# Side-chain choices in an antibody against a Bacillales post-transcriptional regulator

The target, a post-transcriptional regulator from Bacillales or one domain of it: METDDRPMTEEEWVATIEYLCNSKAEEFHLFGYEHVSGEEIWLCVSEKYGKTGQPAKHQVVNDILSLKVTKFMNFMTLSAFKGTHF

The starting antibody Fv: VH: EVQLVESGGGLVQPGRSLRLSCTASGFTFSVFYMSWVRQAPGKGLEWVAEIGSKADNYHTEYAESVKGRFTISRDDSKSIVYLQMNSLRTEDTALYYCTRVGIMPTRKPYQMDYAMDVWGKGTTVTVSS VL: DIQMTQSPSSVSASVGDRVTITCRASQSIRSYLNWYQQKPGKAPKLLIYAADNLESGVPSRFSGSGSGTDFTLTISSLQPEDFASYFCQQMFSTPRTFGGGTKVEME

Predicted structure:
């Protein structure tokens, strides 16, 4: 278990989220989903937090890393149905 | 219906203690940050304290003006947030609001947006000699 | 601590007027800025979050703008129910500081 002696700044945290989401998008590109953006990954992952409450930072990281392409594609389908365009 | 109901306010002398309670209903209390905000008569709003959920190990933060004198706590089984106020001063005289810190729906990437989306009606604390 | 300077402290206006309230942060708070409305004798009510997003049920005559350090709340055509006090609040860091408030009152 990592020990973190210094809290992350908001800027550092946002940069971490962006990096992970872009990495996940690149993973999905390898599966043939070439137009996936990190921003779309973030919108998909964060959708539940408004209902489930404040996540711990490690939960956010795990949610990004564990996102499966099938859940992401279902999210994109529902978002297109609601008229949301990225 | 989402509600926050404060109680425990009253008139006390300087140096005494008072404990405020805020009873929550209509939402899953245990997963939200909760906060206290006060307003002195005829004055603006002042953030006092906040307490996180179990997921954040009940992390607490305090305004400098109350640090060391006030303690925020919560009982998730009863859906109550408390403010223990010790060594009260006349400048602590205010209407004390309990608030929920909501995670707001936004399309801004890579950040979570928070707001005090639910407020109680407040409970009045008067510190007078 | 991030200081929030709100102006004007009060404004006298008539129904139908365009009202603009500004809020300046002492350092960048990105878009982490909320606006609250408080009517006399009532608790504050969330009006706008994340600088420019209207809370559910808030009339479209209210709008917010800005990022970084400078933020604006605009009421495009003042209505009788809009005579109230308005507060900005930063949520970028603790302490969660409020602006000093702006009282909008009938001329």
């Amino acid at each position: 278990m990592e020990t973190d002696d210094r809290p992350m700044t908001e800027e550092e945290w946002v940069a971490t989220i962006e990096y992970l989401c872009n990495s996940k998008a690149e993973e999905f590109h390898l599966f043939g989903y070439e137009h996936v953006s990190g921003e779309e990954i973030w919108l998909c992952v964060s959708e539940k937090y408004g209902k489930t409450g404040q996540p711990a930072k490690h939960q956010v990281v795990n949610d990004i890393l564990s996102l499966k392409v099938t859940k992401f594609m279902n999210f994109m389908t529902l978002s297109a149905f609601k008229g949301t365009h990225f | 219906e989402v509600q926050l109901v404060e109680s425990g306010g009253g008139l006390v002398q300087p140096g005494r203690s008072l404990r405020l309670s805020c009873t929550a209903s209509g939402f899953t209390f245990s997963v939200f940050y909760m906060s206290w905000v006060r307003q002195a008569p005829g004055k603006g709003l002042e953030w006092v304290a906040e307490i996180g959920s179990k997921a954040d190990n009940y992390h607490t933060e305090y305004a400098e003006s109350v640090k060391g004198r006030f303690t925020i706590s919560r009982d998730d089984s009863k859906s109550i947030v408390y403010l223990q106020m010790n060594s009260l001063r006349t400048e602590d005289t205010a209407l004390y609001y309990c608030t929920r810190v909501g995670i707001m729906p936004t399309r801004k990437p890579y950040q979570m947006d928070y707001a005090m989306d639910v407020w109680g009606k407040g409970t009045t604390v008067t510190v007078s000699s | 601590d991030i200081q929030m300077t709100q102006s004007p402290s009060s404004v006298s206006a008539s129904v139908g007027d365009r009202v603009t309230i500004t809020c300046r942060a002492s350092q960048s708070i990105r878009s982490y800025l909320n606006w609250y409305q408080q009517k006399p004798g009532k608790a504050p009510k969330l009006l706008i979050y994340a600088a420019d997003n209207l809370e559910s049920g808030v009339p479209s005559r209210f709008s917010g703008s800005g990022s970084g350090t400078d933020f604006t709340l605009t009421i495009s055509s003042l209505q009788p129910e809009d005579f109230a006090s308005y507060f900005c609040q930063q949520m970028f860091s603790t302490p969660r500081t409020f602006g000093g408030g702006t009282k909008v009152e009938m001329e």

Numbering runs sequentially along each chain. Every structure and binding effect described here was predicted by computation, not measured.

The site was mostly helical. The antibody's CDR-H3 lay across target residues including Ile17, Glu39, Trp42 and Tyr49. CDR-H1 met the target where a helix gave way to a loop at Gly53 and Gln54, and the light chain reached target Glu10. The starting Fv served as the first working design.

## 1. Heavy-chain K108V+Y110R

In CDR-H3, Lys108 grazed target Trp42. Heavy-chain Tyr110 lay against target Ile17, Glu18, Cys21, Gly38, Glu39 and Trp42, and hydrogen-bonded to the Glu39 backbone. The variant's predicted binding was far weaker than the working design's. No reliable pose emerged. Arginine may suit this partly nonpolar patch poorly despite the nearby glutamates, although either mutation could have been responsible.

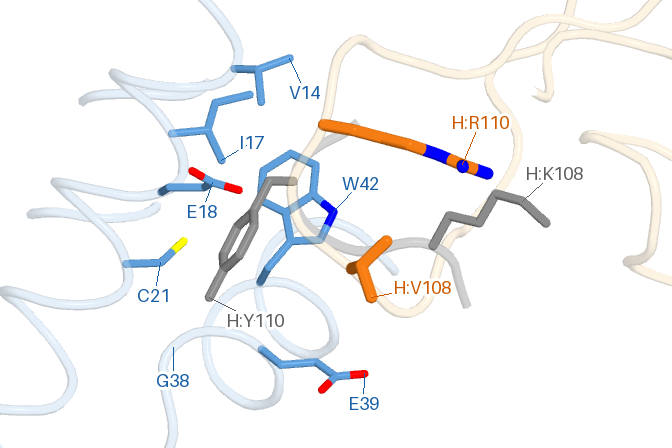
Heavy-chain K108V+Y110R near target Ile17, Glu39 and Trp42, with old side chains gray, new ones orange and target residues blue. Only one of the repeated predictions is pictured each time, with dashes for its possible hydrogen bonds; the discussion ignores those that don't recur across predictions.

## 2. Heavy-chain Y114F

Tyr114 of CDR-H3 rested against target Gln54. Judged against the working design, Y114F diminished predicted binding. The complex could not be placed with confidence. Since phenylalanine lacks only the hydroxyl, that group probably contributed, perhaps by suiting the polar surroundings.

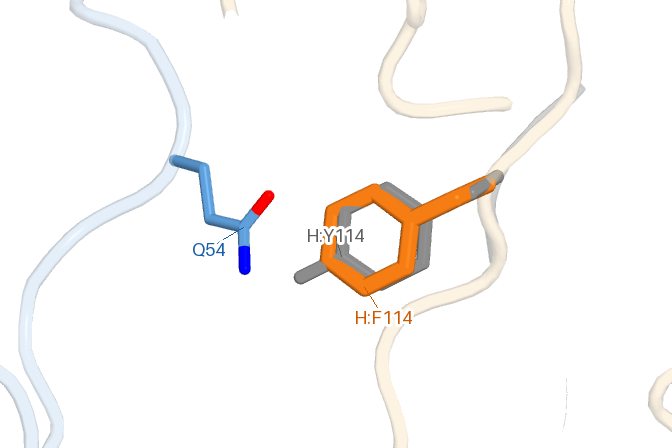
Heavy-chain Y114F beside target Gln54.

## 3. Heavy-chain I103M+R107F+P109N

In CDR-H3, Ile103 touched target Tyr49, Gly53 and Gln54, while heavy-chain Arg107 and Pro109 met target Phe86 and Glu39, respectively. The computed outcome was negative for binding. The new contacts were uncertain. Replacing a branched residue and a rigid proline may have loosened the loop, but the effects were not separated.

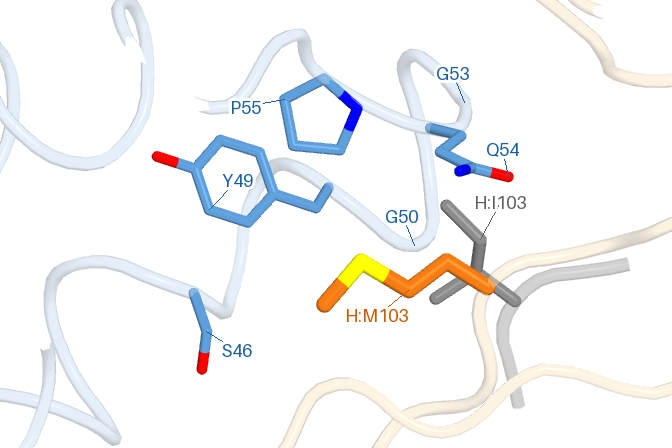
Heavy-chain I103M near target Tyr49, Gly53 and Gln54.

## 4. Light-chain F92L

Phe92 of CDR-L3 lay against target Glu10. Introducing F92L greatly increased predicted affinity, and the variant became the working design. Leucine kept the same contact, while a hydrogen bond from the heavy-chain Gln111 backbone to target Trp42 disappeared. These contacts do not explain the gain; a smaller side chain may simply have fitted better.

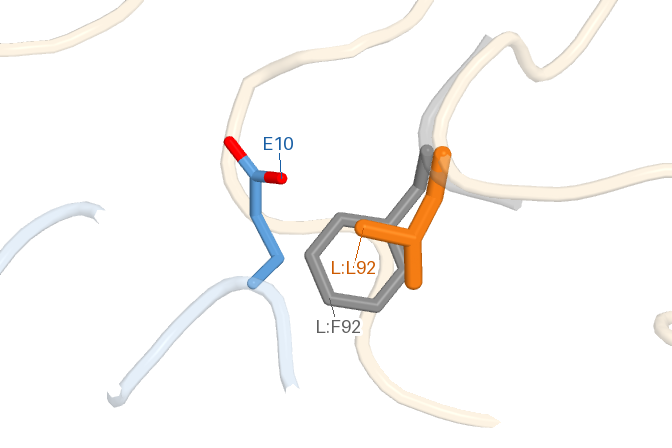
Light-chain F92L beside target Glu10.

## 5. Heavy-chain G52Q

Gly52 of CDR-H2 had no persistent contact with the target. The modelled G52Q complex bound far less tightly than the working design. Glutamine found no lasting partner either. Heavy-chain Gln111 and Tyr114 gained hydrogen bonds to target Trp42 and Gln54, respectively, while heavy-chain Ile103 lost a contact with target Gly50. The added side chain may have crowded its existing neighbours and shifted the loops.

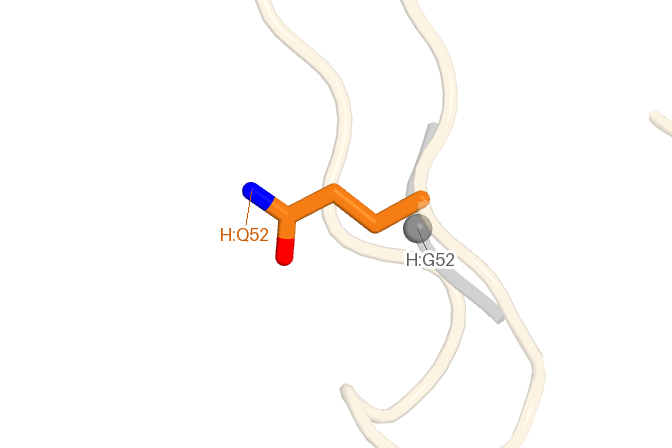
Heavy-chain G52Q, with no target residue near enough to be drawn.

## 6. Heavy-chain A55N+P109N+Y110L

Ala55 of CDR-H2 brushed target Gln54, Ala56 and Gln59. Heavy-chain Pro109 touched target Glu39, and heavy-chain Tyr110 covered the adjoining patch. Relative to the working design, these mutations sharply diminished predicted binding. No dependable structure resulted. Leucine has neither tyrosine's ring nor its hydroxyl, a plausible cost, though the other mutations may have contributed.

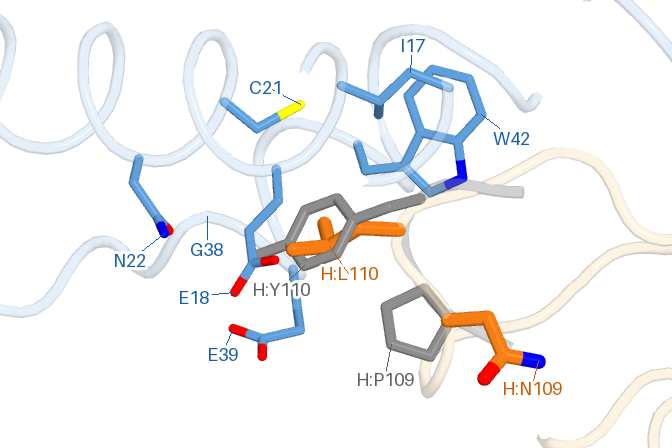
Heavy-chain P109N+Y110L near target Ile17, Cys21, Glu39 and Trp42.

## 7. Heavy-chain V31N+Y33W

In CDR-H1, Val31 touched target Thr52 and Gly53, while heavy-chain Tyr33 leaned on target Gln54. Computed against the working design, the outcome was strongly negative for binding.

Heavy-chain Asn31 hydrogen-bonded to the target backbone at Thr52 and, through its own backbone, at Gln54. The tryptophan kept the contact with target Gln54, and heavy-chain Phe32 reached target Thr52 and Gly53. However, light-chain Tyr32 and Leu92 both lost their packing against target Glu10. The local gains may have come at the price of tilting the antibody.

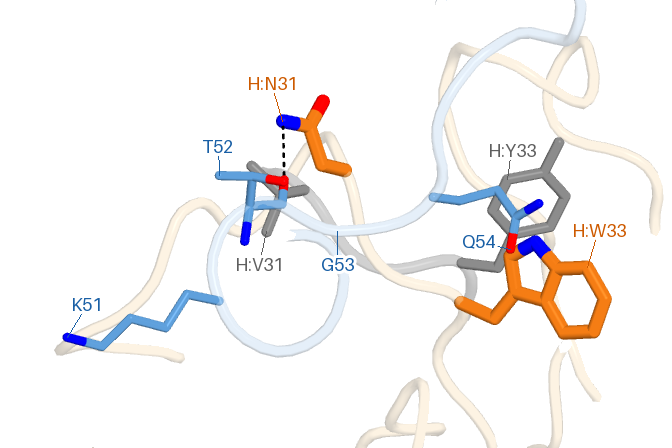
Heavy-chain V31N+Y33W beside target Thr52, Gly53 and Gln54.

## 8. Heavy-chain I103Y+T106R+P109L

Ile103 of CDR-H3 sat against target Tyr49, Gly50, Gly53 and Gln54. Heavy-chain Thr106 skimmed target Trp42, Leu43 and Ser46, and heavy-chain Pro109 met target Glu39. Introducing the mutations greatly decreased predicted affinity. The binding geometry was unresolved. All three replacements were larger, so the loop may no longer have fitted against the helix.

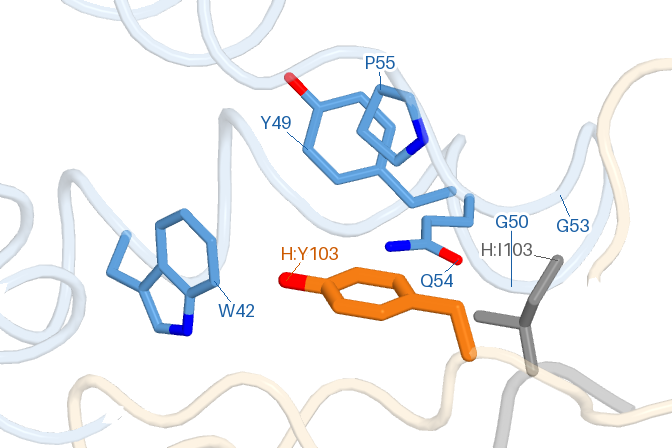
Heavy-chain I103Y near target Tyr49, Gly50, Gly53 and Gln54.

## 9. Heavy-chain V31D

Val31 of CDR-H1 touched target Thr52 and Gly53 at the end of a helix. The V31D complex was predicted to bind far less tightly than the working design. Its pose was uncertain. A carboxylate may be unwelcome near the backbone carbonyls at a helix's C-terminal end, and it is costly to strip of water.

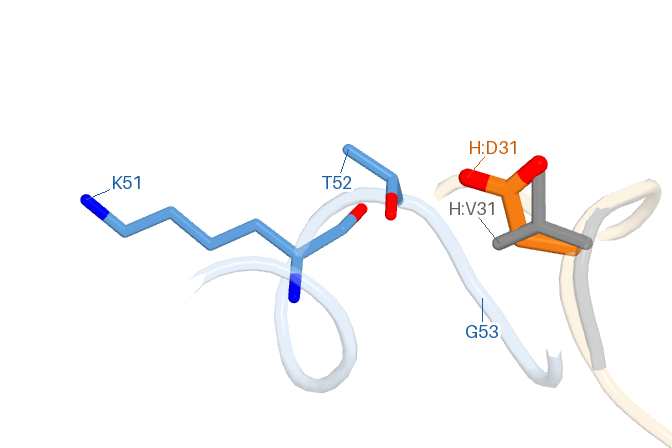
Heavy-chain V31D, laid onto the working design's pose, beside target Lys51, Thr52 and Gly53.

## 10. Heavy-chain Y110H

Tyr110 of CDR-H3 bridged the target helices bearing Ile17 and Trp42. With histidine there, predicted binding was far weaker than that of the working design. No trustworthy pose was available, but this mutation isolated the position. The smaller, more polar ring probably could neither cover the patch nor reach the target Glu39 backbone.

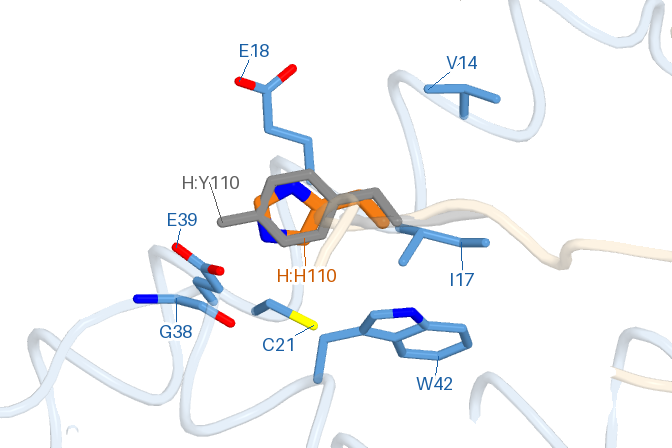
Heavy-chain Y110H among target Ile17, Cys21, Glu39 and Trp42.

## 11. Heavy-chain Y33N+G52Q+D56T

Tyr33 of CDR-H1 rested on target Gln54, whereas Gly52 and Asp56 of CDR-H2 made no sustained target contact. The combination conferred improved predicted binding and became the working design.

All three new residues met target Gln54: asparagine hydrogen-bonded to it, threonine packed against it and glutamine brushed it. The heavy-chain Gln111 backbone also regained its bond to target Trp42. G52Q alone had been strongly unfavourable, so shrinking heavy-chain residue 33 may have made room for it, or the other mutations may have outweighed its cost.

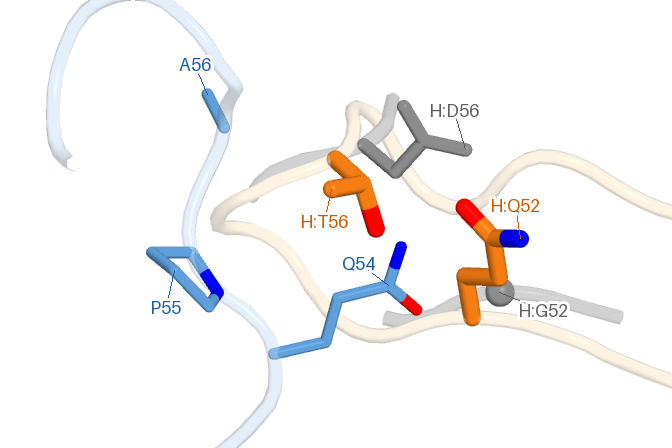
Heavy-chain G52Q+D56T near target Gln54, Pro55 and Ala56.

## 12. Heavy-chain R107Q+M112I

Arg107 of CDR-H3 now hydrogen-bonded to the backbone of target His85, and heavy-chain Met112 lay against target Trp42, Tyr49 and Pro55. The computed outcome was positive for binding, and both mutations entered the working design.

Isoleucine kept methionine's partners, while glutamine made no lasting contact. Heavy-chain Thr106 settled against target Leu43 and hydrogen-bonded to target Ser46, and heavy-chain Ile103 regained target Gly50. A stiffer nonpolar side chain, release from the target's tail, or both may have seated the loop more closely.

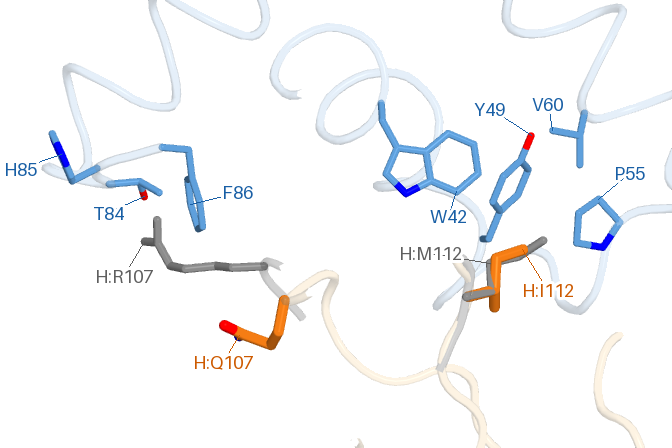
Heavy-chain R107Q+M112I with target Trp42, Tyr49, Pro55 and His85.

## 13. Heavy-chain Y110S + light-chain Y32N

Heavy-chain Tyr110 occupied its patch beside target Trp42, while Tyr32 of CDR-L1 both touched and hydrogen-bonded to target Glu10. Introducing the pair greatly decreased expected affinity. The antibody could not be positioned reliably. Short polar residues probably sacrificed aromatic packing, though the light-chain mutation's share is unknown.

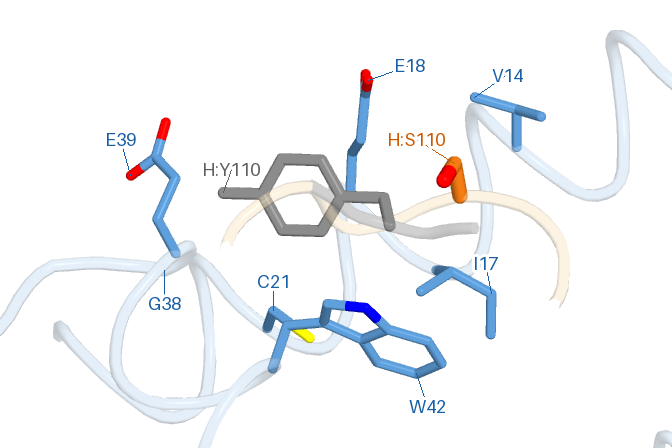
Heavy-chain Y110S near target Ile17, Glu18, Glu39 and Trp42.

## 14. Heavy-chain P105S+Q111E+I112Q

Pro105 of CDR-H3 had no regular target partner. Heavy-chain Gln111 bonded through its backbone to target Trp42, and heavy-chain Ile112 touched target Trp42, Tyr49 and Pro55. The modelled complex bound far less tightly than the working design.

Serine remained unengaged, glutamate only grazed target Val14 and Trp42, and the new glutamine retained just target Trp42. Heavy-chain Thr106 also lost its hold on target Leu43 and Ser46. A polar amide probably suited the nonpolar cluster poorly, although the added charge or lost proline could also have mattered.

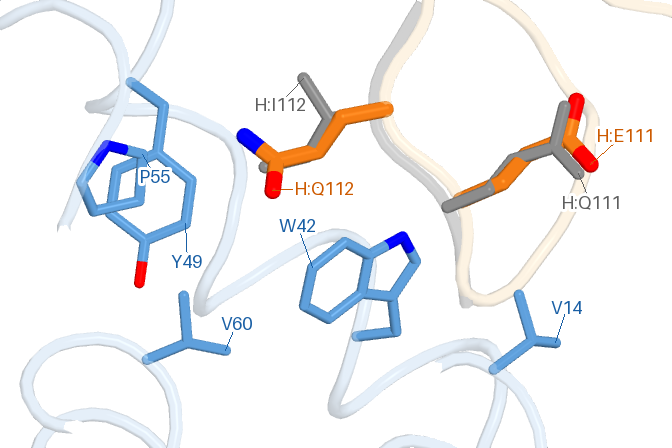
Heavy-chain Q111E+I112Q near target Val14, Trp42, Tyr49 and Pro55.

## 15. Light-chain L92H

Leu92 of CDR-L3 rested against target Glu10. The variant's predicted binding was about on par with that of the working design, which was retained. Histidine kept the contact and hydrogen-bonded to target Glu11, but heavy-chain Thr106 lost its contacts with target Leu43 and Ser46. The gain and losses may have cancelled.

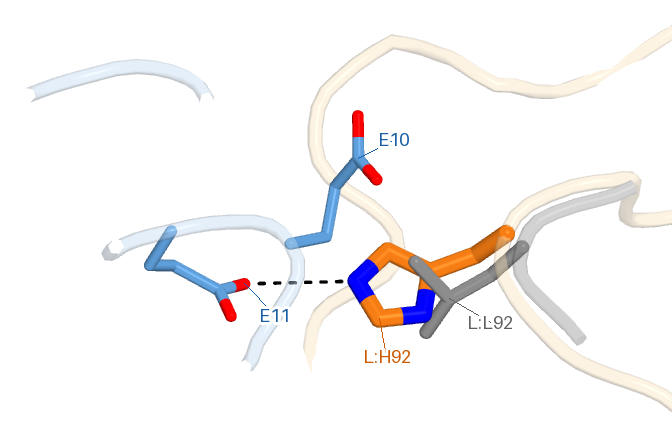
Light-chain L92H beside target Glu10 and Glu11.

## What the target wants from a binder

The best design came from trial 12 and was predicted to bind far better than the start. It carried heavy-chain Y33N+G52Q+D56T+R107Q+M112I and light-chain F92L.

Its sequence: VH: EVQLVESGGGLVQPGRSLRLSCTASGFTFSVFNMSWVRQAPGKGLEWVAEIQSKATNYHTEYAESVKGRFTISRDDSKSIVYLQMNSLRTEDTALYYCTRVGIMPTQKPYQIDYAMDVWGKGTTVTVSS VL: DIQMTQSPSSVSASVGDRVTITCRASQSIRSYLNWYQQKPGKAPKLLIYAADNLESGVPSRFSGSGSGTDFTLTISSLQPEDFASYFCQQMLSTPRTFGGGTKVEME

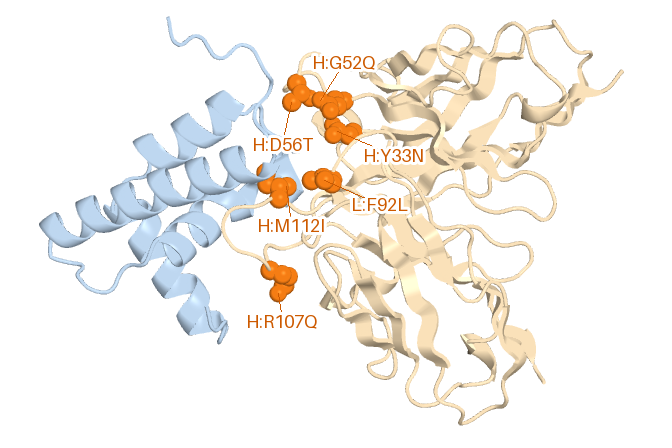
The final complex, with the target pale blue, the binder pale orange and side chains that differ from the start as orange spheres.

The predictions favoured an interface built around CDR-H3. Heavy-chain position 110 called for tyrosine to span the target helices and bond to the target Glu39 backbone. Aliphatic residues at heavy-chain 103 and 112 suited the surface around target Tyr49, supported by heavy-chain Thr106 and Pro109. Around target Gln54, the preference was for heavy-chain Tyr114 with its hydroxyl, and for the neutral polar heavy-chain set of Asn33, Gln52 and Thr56, taken together. At target Glu10, the favoured designs kept light-chain Tyr32, with leucine or histidine at light-chain 92.

The predictions argued against replacing heavy-chain Tyr110, placing aspartate at heavy-chain 31, making heavy-chain G52Q alone, or keeping light-chain Phe92. Combined mutations also suggested avoiding extra bulk in CDR-H3 and a polar residue at heavy-chain 112. New hydrogen bonds did not ensure better predicted binding when packing was lost elsewhere.